# Fitting an antibody Fv to a small helix-turn-helix protein

A site made of short helices and exposed loops poses a mixed chemical problem. Greasy side chains need cover from water, backbone groups need hydrogen-bond partners, and acids and bases lie so close together that a charge suited to one neighbor may repel the next. The target here was such a surface, on an HTH cro/C1-type domain-containing protein from Bacillota, and the binder was an antibody Fv. All structures and outcomes were computed, and none was measured experimentally.

Target sequence: MTDTLEIKKIIRMKGFTLDTLSKKIGISRTSLSYKINNIVEFNAQEIKHIQKILELSNEQRDHIFFAEAVDK

Starting design: VH: QVQLVQSGAEVKKPGSSVKVSCKASGGIISSLAISWVRQAPGQGLEWMGWIISSLGMTNYAQKFQGRVIITADESSNTAYMELNSLKSEDTAVYYCAKARQLSRRGSSSSRIFALEIWGQGTMVTVSS VL: DIVLTQTPLSLPVSLGDQASISCRSSQSYVDSNGNSRLHWYLQKPGQSPKLLIYKTSNRYSGVPDRFSGSGSGTDFTLKISRVEAEDLGVYFCSQMDDYAKITFGAGTKLELK

Predicted structure:
């Protein structure tokens, strides 16, 4: 699961908007918003690409994208 | 376990509207991702839209955009699907279904995928 | 839009046969582990659909182990190792796109010869 608040904070701190980040990743802004909000999943290539663009360490990547999930 | 119970069969005239209800038990409707899916006689399944009311989100299939309204009422623990400007081709069984959901602990965000719990269906017949 | 193509549309079997149903998607949607958002449902006559398999290969609770799902990319298969009478009905594949919109295949009717 994605830590929605943390990734949004880092996006803003690195000077991106959802619009500019989505263009760099090669997906629509709507698709990026849905993935950040956990409605649909990121794939592995998208996570790697975001990690590179936002300059995330492996620890930050794991904390952000692989947070523990519970059944609702 | 979540259960979904739908309102009874309806017979409607062309040009009118129908509002089908879907009452949840064993769960809180506002936290559930509820889809509406219809099936015309002898035909396959057709997704119409979903709602996650705790997130303030709805999503409609393009075919139904402008004709369908999906809502949820927390006080009655009930979701609704309203289809306007009915035509004979809208004759179908209408299902509500709850998606399987995962969330992060302490978060309102929700991953949704397969439709795991289905209502019993509501037959809507549109005839002149 | 996603197109899901199921084959065959009708599958006549004898009880005890192995059955195999194909679903091909016009586009691939996978998670970080490579598992696709592809799901399988069974609708028995006069009943609501029931979830069988979610995310390519995960059996839903209460689904017998004679059901298995597999596939990758755009090509997916549902297999039944030994068909029983309660397995008869229509099988639908389904997928969600990146806009969280759902598509169903046209269905495969599993029926007695």
């Amino acid at each position: 699961m994605t830590d929605t608040l943390e990734i949004k904070k880092i996006i803003r701190m690195k000077g991106f908007t959802l619009d500019t980040l989505s263009k760099k990743i090669g997906i629509s802004r709507t698709s990026l918003s849905y993935k950040i909000n956990n409605i649909v999943e990121f794939n592995a290539q998208e996570i790697k690409h975001i990690q590179k663009i936002l300059e995330l360490s492996n620890e930050q990547r794991d904390h952000i994208f692989f947070a523990e999930a519970v059944d609702k | 376990q979540v259960q979904l119970v739908q309102s009874g069969a309806e017979v409607k005239k062309p040009g009118s509207s129908v509002k089908v209800s879907c009452k949840a038990s064993g769960g809180i409707i506002s936290s559930l991702a509820i889809s509406w899916v219809r099936q015309a006689p002898g035909q396959g399944l057709e997704w119409m839209g979903w709602i996650i009311s705790s997130l303030g989100m709805t999503n409609y299939a393009q075919k139904f955009q402008g004709r369908v309204i999906i809502t949820a009422d927390e006080s009655s623990n009930t979701a609704y699907m309203e289809l306007n400007s009915l035509k004979s081709e809208d004759t179908a069984v209408y299902y509500c279904a709850k998606a399987r959901q995962l969330s992060r602990r302490g978060s309102s965000s929700s991953r949704i995928f397969a439709l795991e719990i289905w209502g019993q269906g509501t037959m809507v017949t549109v005839s002149s | 839009d996603i197109v899901l193509t199921q084959t065959p549309l009708s599958l006549p079997v004898s009880l005890g046969d192995q059955a195999s149903i194909s679903c091909r998607s016009s586009q691939s949607y996978v998670d970080s582990n490579g598992n696709s958002r592809l799901h399988w449902y069974l609708q028995k006559p006069g009943q609501s659909p029931k979830l069988l398999i979610y995310k390519t290969s995960n059996r839903y609770s209460g689904v017998p182990d004679r059901f298995s799902g597999s596939g990758s990319g755009t090509d997916f298969t549902l297999k039944i190792s030994r068909v029983e009478a309660e397995d008869l009905g229509v099988y639908f594949c389904s997928q969600m796109d990146d806009y969280a919109k759902i598509t169903f295949g046209a269905g495969t009717k599993l029926e007695l010869k």

Binder residues are marked VH or VL and numbered sequentially along each chain, rather than by an antibody scheme. Residues without a chain label belong to the target.

In the starting model, CDR-H2 covered the target's Y34 and I39, while the long CDR-H3 reached N38 and both ends of the target chain. The VL loops faced the helix bearing K35 and the loop around E41. Each variant was made from the running best, initially this design, and compared with it.

## VH R105->Y / VL D31->W

VH R105 only grazed the target's E68 and V70. VL D31 lay against E41, placing two acids together. Replacing both with aromatics was predicted to be neutral.

VH Y105 still just brushed V70, while VL W31 rested on N43. The acid pairing disappeared, but VL S32 lost its contacts with F42 and F66, so gains and losses may have cancelled. The starting design remained the running best.

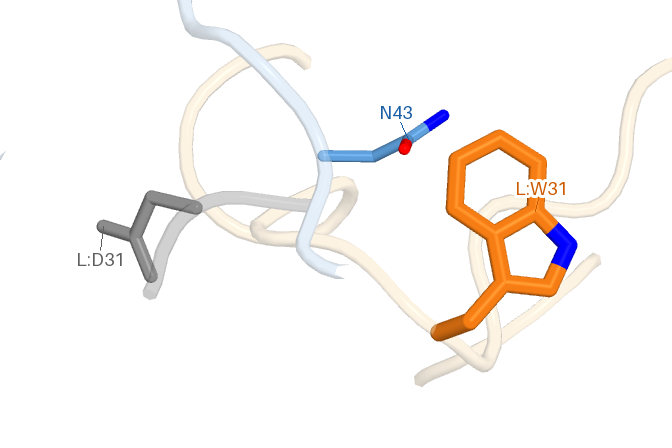
VL D31->W near target N43, with the old binder laid onto the new pose; in the close-ups, old side chains are gray, new ones orange and target residues blue. Here and below, any dashes link polar atoms that lie close in one sampled model; a bond that most other predictions lack is treated as absent in the text.

## VL D31->Q / VL S32->P

Next to VL D31 and its contact with E41, VL S32 made a backbone hydrogen bond to the target's F42 and touched F66. The prediction for changing both was neutral, and neither change was kept.

VL Q31 stayed against E41 without the negative charge. VL P32 moved its contact to N43 and lacked the F42 bond, consistent with proline having no backbone NH to donate. Relief of repulsion may have offset that loss.

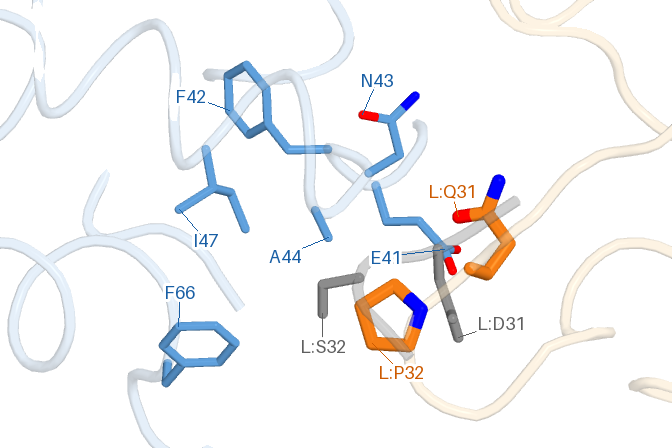
VL S32->P and VL D31->Q beside target E41, F42, N43, A44, I47 and F66.

## VL D31->Y / VL D98->F

This variant replaced two acids: VL D31 beside E41, and VL D98, which formed a salt bridge with the target's K35 but also sat near E46. It too came out neutral in the prediction and was set aside.

VL Y31 lay against V40 and E41, whereas VL F98 hardly reached V40. Both like-charge pairings were gone, along with the K35 bridge and the VL S32 contacts. This was plausibly an even trade, though the two changes could not be judged separately.

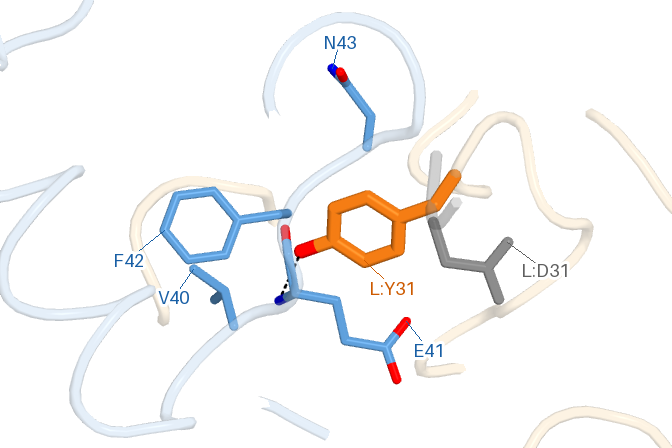
VL D31->Y with target V40, E41, F42 and N43.

## VH S103->R

VH S103, in CDR-H3, shared a backbone hydrogen bond with the target's V70 and touched K72. Arginine was predicted to make no appreciable difference, so serine stayed.

VH R103 reproduced both contacts. A bond between two backbones can survive many side-chain swaps, which probably explains the tolerance.

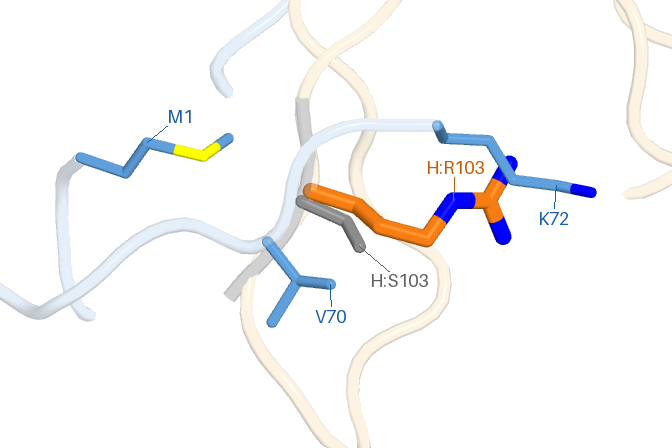
VH S103->R near target M1, V70 and K72.

## VH S103->D / VH R105->Q

Here an acid replaced VH S103, the neighbor of V70 and K72, and glutamine replaced VH R105, which only skimmed E68 and V70. The computed effect was neutral, leaving the running best unchanged.

VH D103 kept the backbone bond and added a salt bridge to K72, while VH Q105 remained peripheral. A charge pair at a chain terminus may be worth little, because water can usually solvate both partners.

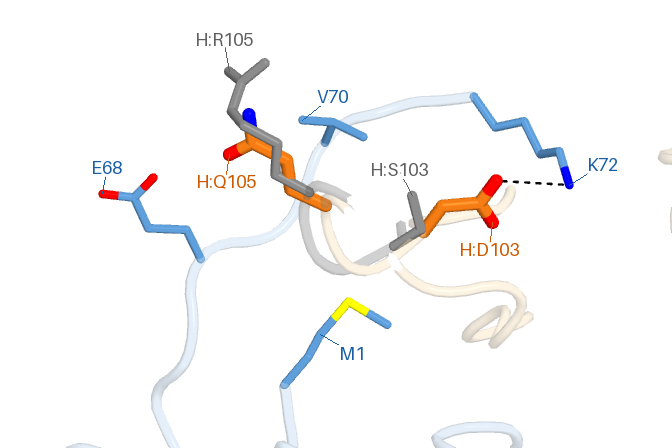
VH S103->D and VH R105->Q with target M1, E68, V70 and K72.

## VH M57->F / VL R37->Y

VH M57 covered the target's Y34 and I39, and VL R37 sat near the similarly charged K35. Together the changes were predicted to be neutral and were not adopted.

VH F57 extended its packing to N37, and VL Y37 hydrogen-bonded to E41. However, VL S32 let go of F42 and F66, and VL M96 left V40. The rings appeared to redistribute contact without improving the overall fit.

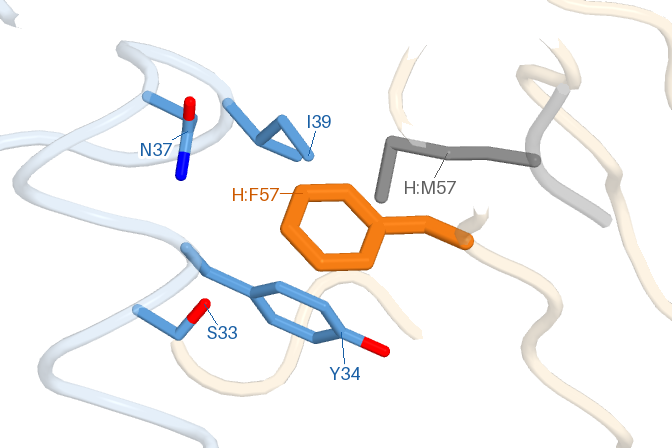
VH M57->F against target S33, Y34, N37 and I39.

## VH Q101->S / VL S32->A

VH Q101 made a backbone hydrogen bond with the target's K72, and VL S32 held F42 by the backbone while touching F66. Shrinking both was predicted to be strongly beneficial, and this variant became the running best.

VH S101 made only glancing contact with D71 and K72, while VL A32 retained both of serine's interactions. Elsewhere, VH S110 settled against N38, and VL D31 no longer crowded the charge of E41. Alanine may suit the nonpolar F66 surroundings because it has no hydroxyl to desolvate. Still, the contacts did not fully explain so large a gain, and neither change could be credited alone.

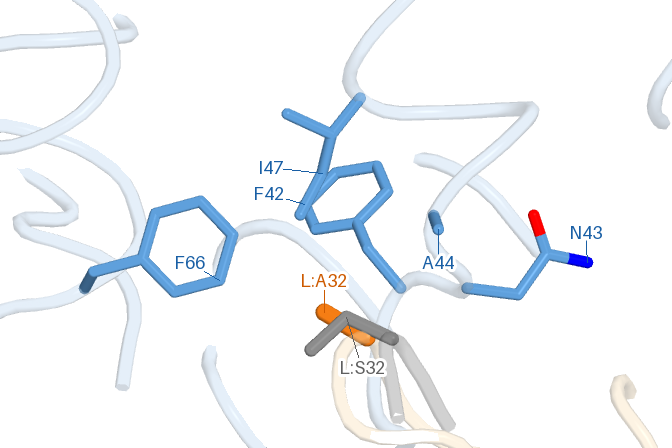
VL S32->A beside target F42, N43, A44, I47 and F66.

## VH S103->R in the new background

In the updated running best, VH S103 still bonded to the backbone of V70 and touched K72. Once again, arginine was neutral in the prediction and was dropped.

The same contacts persisted, supporting the inference that this position contributed mainly through its backbone.

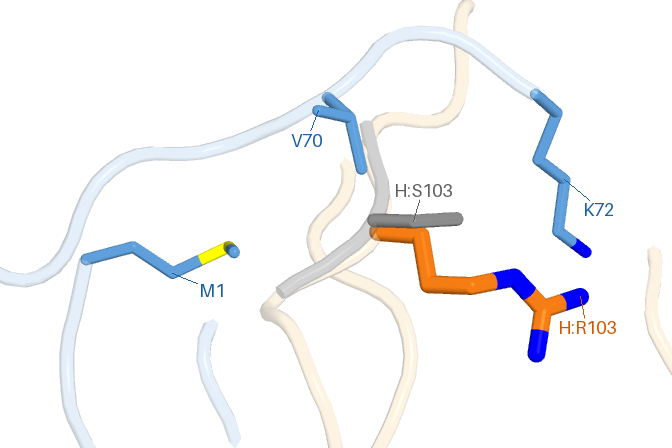
VH S103->R in the updated design, with target M1, V70 and K72.

## VH R100->H / VL A32->L

VH R100 formed a salt bridge with the target's D71, and VL A32 contacted F42 and F66. This pair was predicted to be deleterious and was discarded.

VH H100 offered D71 only a hydrogen bond. VL L32 spread over N43, A44, I47 and F66 but lost the F42 backbone bond, and VL D98 lost its bonds to S31 and K35. Leucine's bulk may have displaced the VL loops, although the lost D71 bridge could also have been responsible.

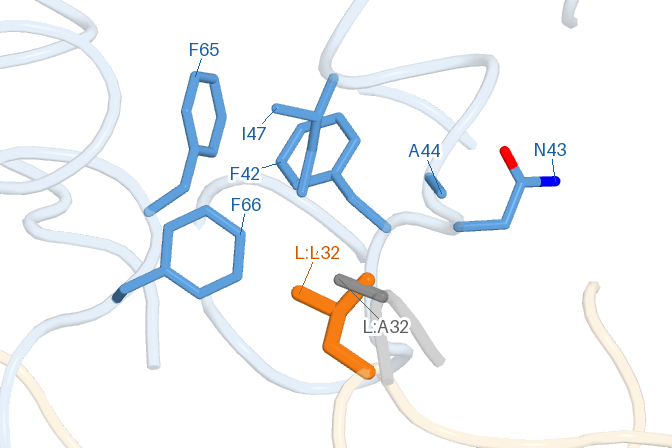
VL A32->L among target F42, N43, A44, I47, F65 and F66.

## VL R37->T

In the running best, VL R37 still lay near the target's K35, but it also engaged E41 through a salt bridge and a hydrogen bond to that residue's backbone. Threonine proved deleterious in the prediction, so arginine was retained.

VL T37 had no consistent contact with the target, and VL D31 again sat close to the charge of E41. Reaching E41 evidently mattered more than escaping K35. That reading also fitted the earlier neutral variant, in which tyrosine could still bond to E41.

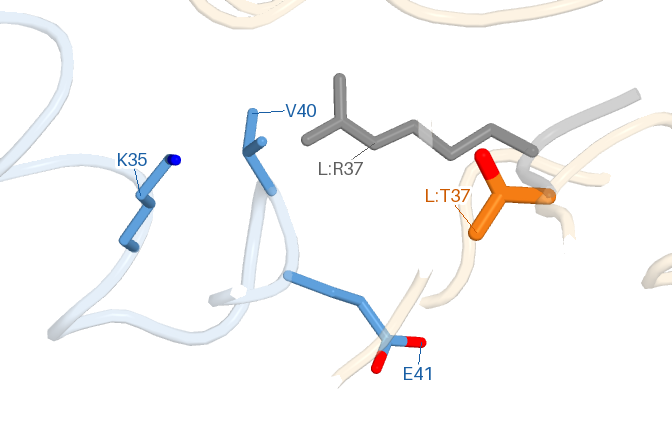
VL R37->T near target K35, V40 and E41.

## VH S103->M / VL A32->I

Larger hydrophobic residues replaced VH S103, beside V70 and K72, and VL A32, beside F42 and F66. The predicted effect was deleterious, and the running best stood.

VH M103 kept the V70 bond but left K72. VL I32 touched F66 without bonding to F42. Since VH position 103 had tolerated arginine, branched bulk at VL position 32 was the likelier culprit, though it was not isolated. Earlier variants had lost the F42 bond with no net penalty, so that loss may not have been the whole explanation.

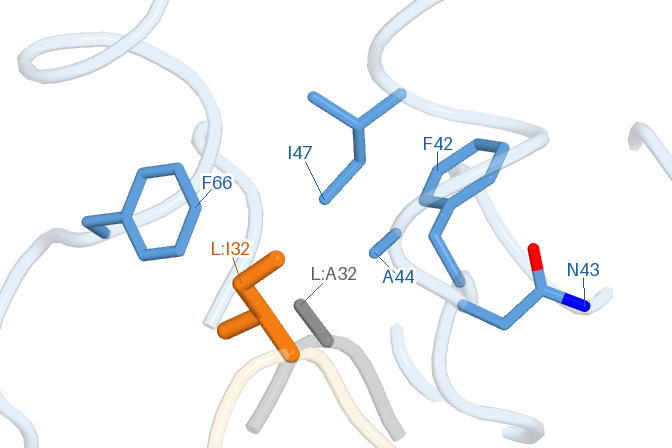
VL A32->I with target F42, N43, A44, I47 and F66.

## VL Y99->E

VL Y99, in CDR-L3, rested against the target's S28. Glutamate was predicted to be beneficial and was carried into a new running best.

VL E99 hydrogen-bonded to S28 and lay against T30, while VL M96 regained V40. These small hydroxyl-bearing residues at the start of a helix probably suited a carboxylate better than an aromatic ring. The gain came despite VL D31 returning close to the charge of E41.

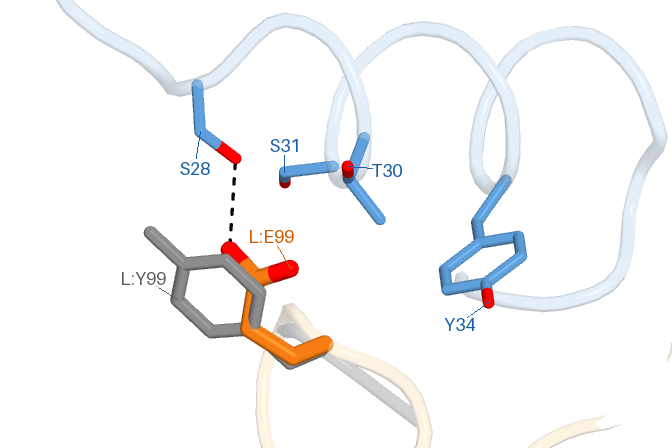
VL Y99->E beside target S28, T30, S31 and Y34.

## VH S107->G / VH R111->Y

VH S107 had no lasting target contact, and VH R111 by now made only a backbone hydrogen bond with N38. The combination was beneficial by prediction, and both changes entered the running best.

VH G107 remained clear of the target and VH Y111 preserved the N38 bond. VH L55 gained contact with I39, while VH L102 lost A69. The changed residues' own contacts did not explain the improvement; either may have helped CDR-H3 adopt a more suitable shape.

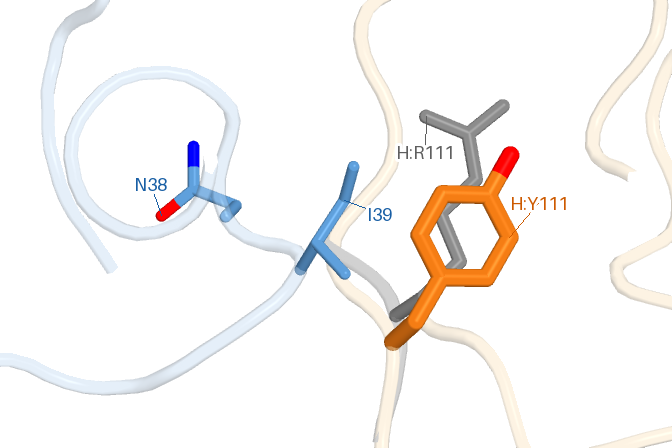
VH R111->Y near target N38 and I39.

## VL D98->Y

VL D98 packed against and salt-bridged the target's K35, made a backbone hydrogen bond with S31, and remained near E46. Tyrosine was predicted to be strongly deleterious and was rejected.

VL Y98 merely brushed S31 and V40. VL R37 also lost its bond to the E41 backbone, and VH L55 shifted from I39 to N37. Aspartate seemed to anchor a wider network in this design. Phenylalanine here had been tolerated earlier, but in the starting background and alongside another change.

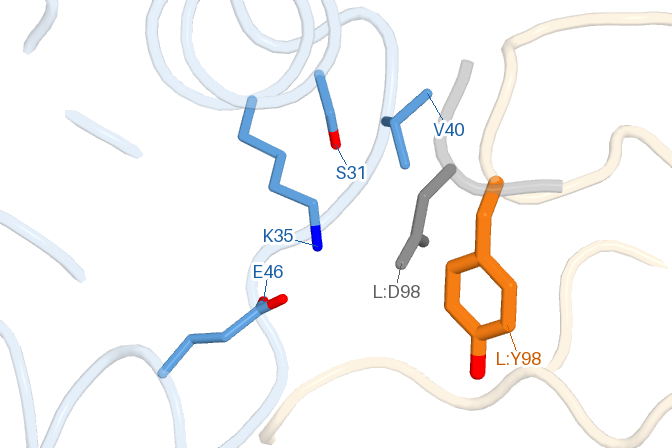
VL D98->Y with target S31, K35, V40 and E46.

## VL D31->Y

VL D31 still lay against the target's E41, acid beside acid. For tyrosine alone, the prediction was strongly deleterious, and aspartate stayed.

VL Y31 remained against E41, but VL R37 lost its bond to that residue's backbone and VL K55 lost its salt bridge. Aspartate may have helped position these bases, or the ring may have crowded them. The neutral variants at this position had all been paired changes to the starting design, where VL R37 had not yet engaged E41.

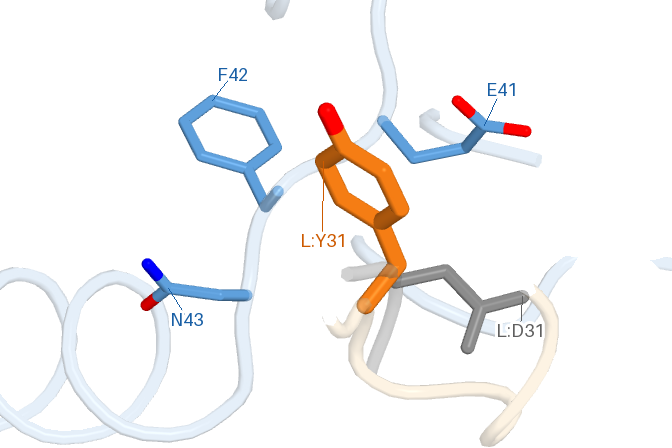
VL D31->Y in the updated design, beside target E41, F42 and N43.

## VH S103->W / VL D98->E

VH S103 held the backbone of V70, and VL D98 engaged S31 and K35 near E46. Enlarging both was predicted to be strongly deleterious, so neither change was kept.

VH W103 retained the V70 bond and touched K72. VL E98 preserved the S31 bond and the salt bridge but no longer packed against K35. As with VL D98->Y, VL R37 lost the E41 backbone and VH L55 left I39. That resemblance suggested the extra methylene disturbed the network, though tryptophan could not be excluded.

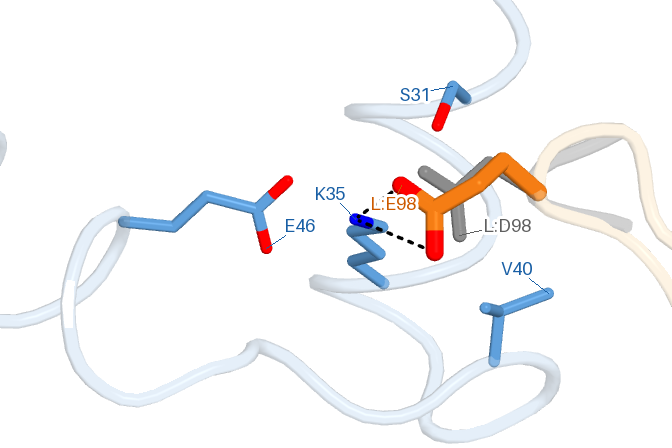
VL D98->E with target S31, K35, V40 and E46.

## The resulting design

The overall best carried VH Q101->S / VH S107->G / VH R111->Y / VL S32->A / VL Y99->E. It was predicted to bind far better than the starting design, and its interface was modelled with confidence.

Final design: VH: QVQLVQSGAEVKKPGSSVKVSCKASGGIISSLAISWVRQAPGQGLEWMGWIISSLGMTNYAQKFQGRVIITADESSNTAYMELNSLKSEDTAVYYCAKARSLSRRGGSSSYIFALEIWGQGTMVTVSS VL: DIVLTQTPLSLPVSLGDQASISCRSSQSYVDANGNSRLHWYLQKPGQSPKLLIYKTSNRYSGVPDRFSGSGSGTDFTLKISRVEAEDLGVYFCSQMDDEAKITFGAGTKLELK

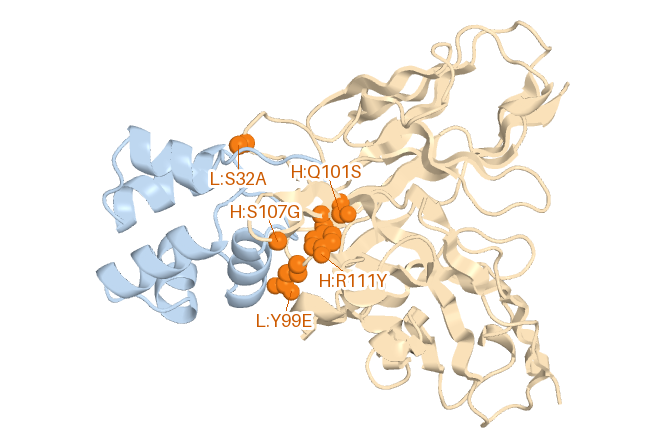
The whole final complex, with the target pale blue, the binder pale orange and side chains that differ from the start shown as orange spheres.

## What this target wants from a binder

The predictions favored nonpolar cover over the target's Y34 and I39, supplied by VH W50, I52, L55, M57 and F113 and by VL A100, with VL M96 on V40. CDR-H3 held N38 and V70 through the backbones of VH Y111 and VH S103, while VH R104 paired with D3. Extra bulk or charge at VH position 103 brought no predicted gain.

The clearest computed preferences lay in VL: long bases at positions 37 and 55 for the target's E41, aspartate at 98 for K35, and glutamate at 99 for S28. Small alanine at VL position 32 featured in the largest gain, whereas both variants with branched residues there fared worse.

Once this network had formed, the predictions argued against shortening VL R37, enlarging VL D98 or putting tyrosine in place of VL D31. Each of those residues sat near a like charge, yet each appeared to support bonds worth more than the repulsion cost.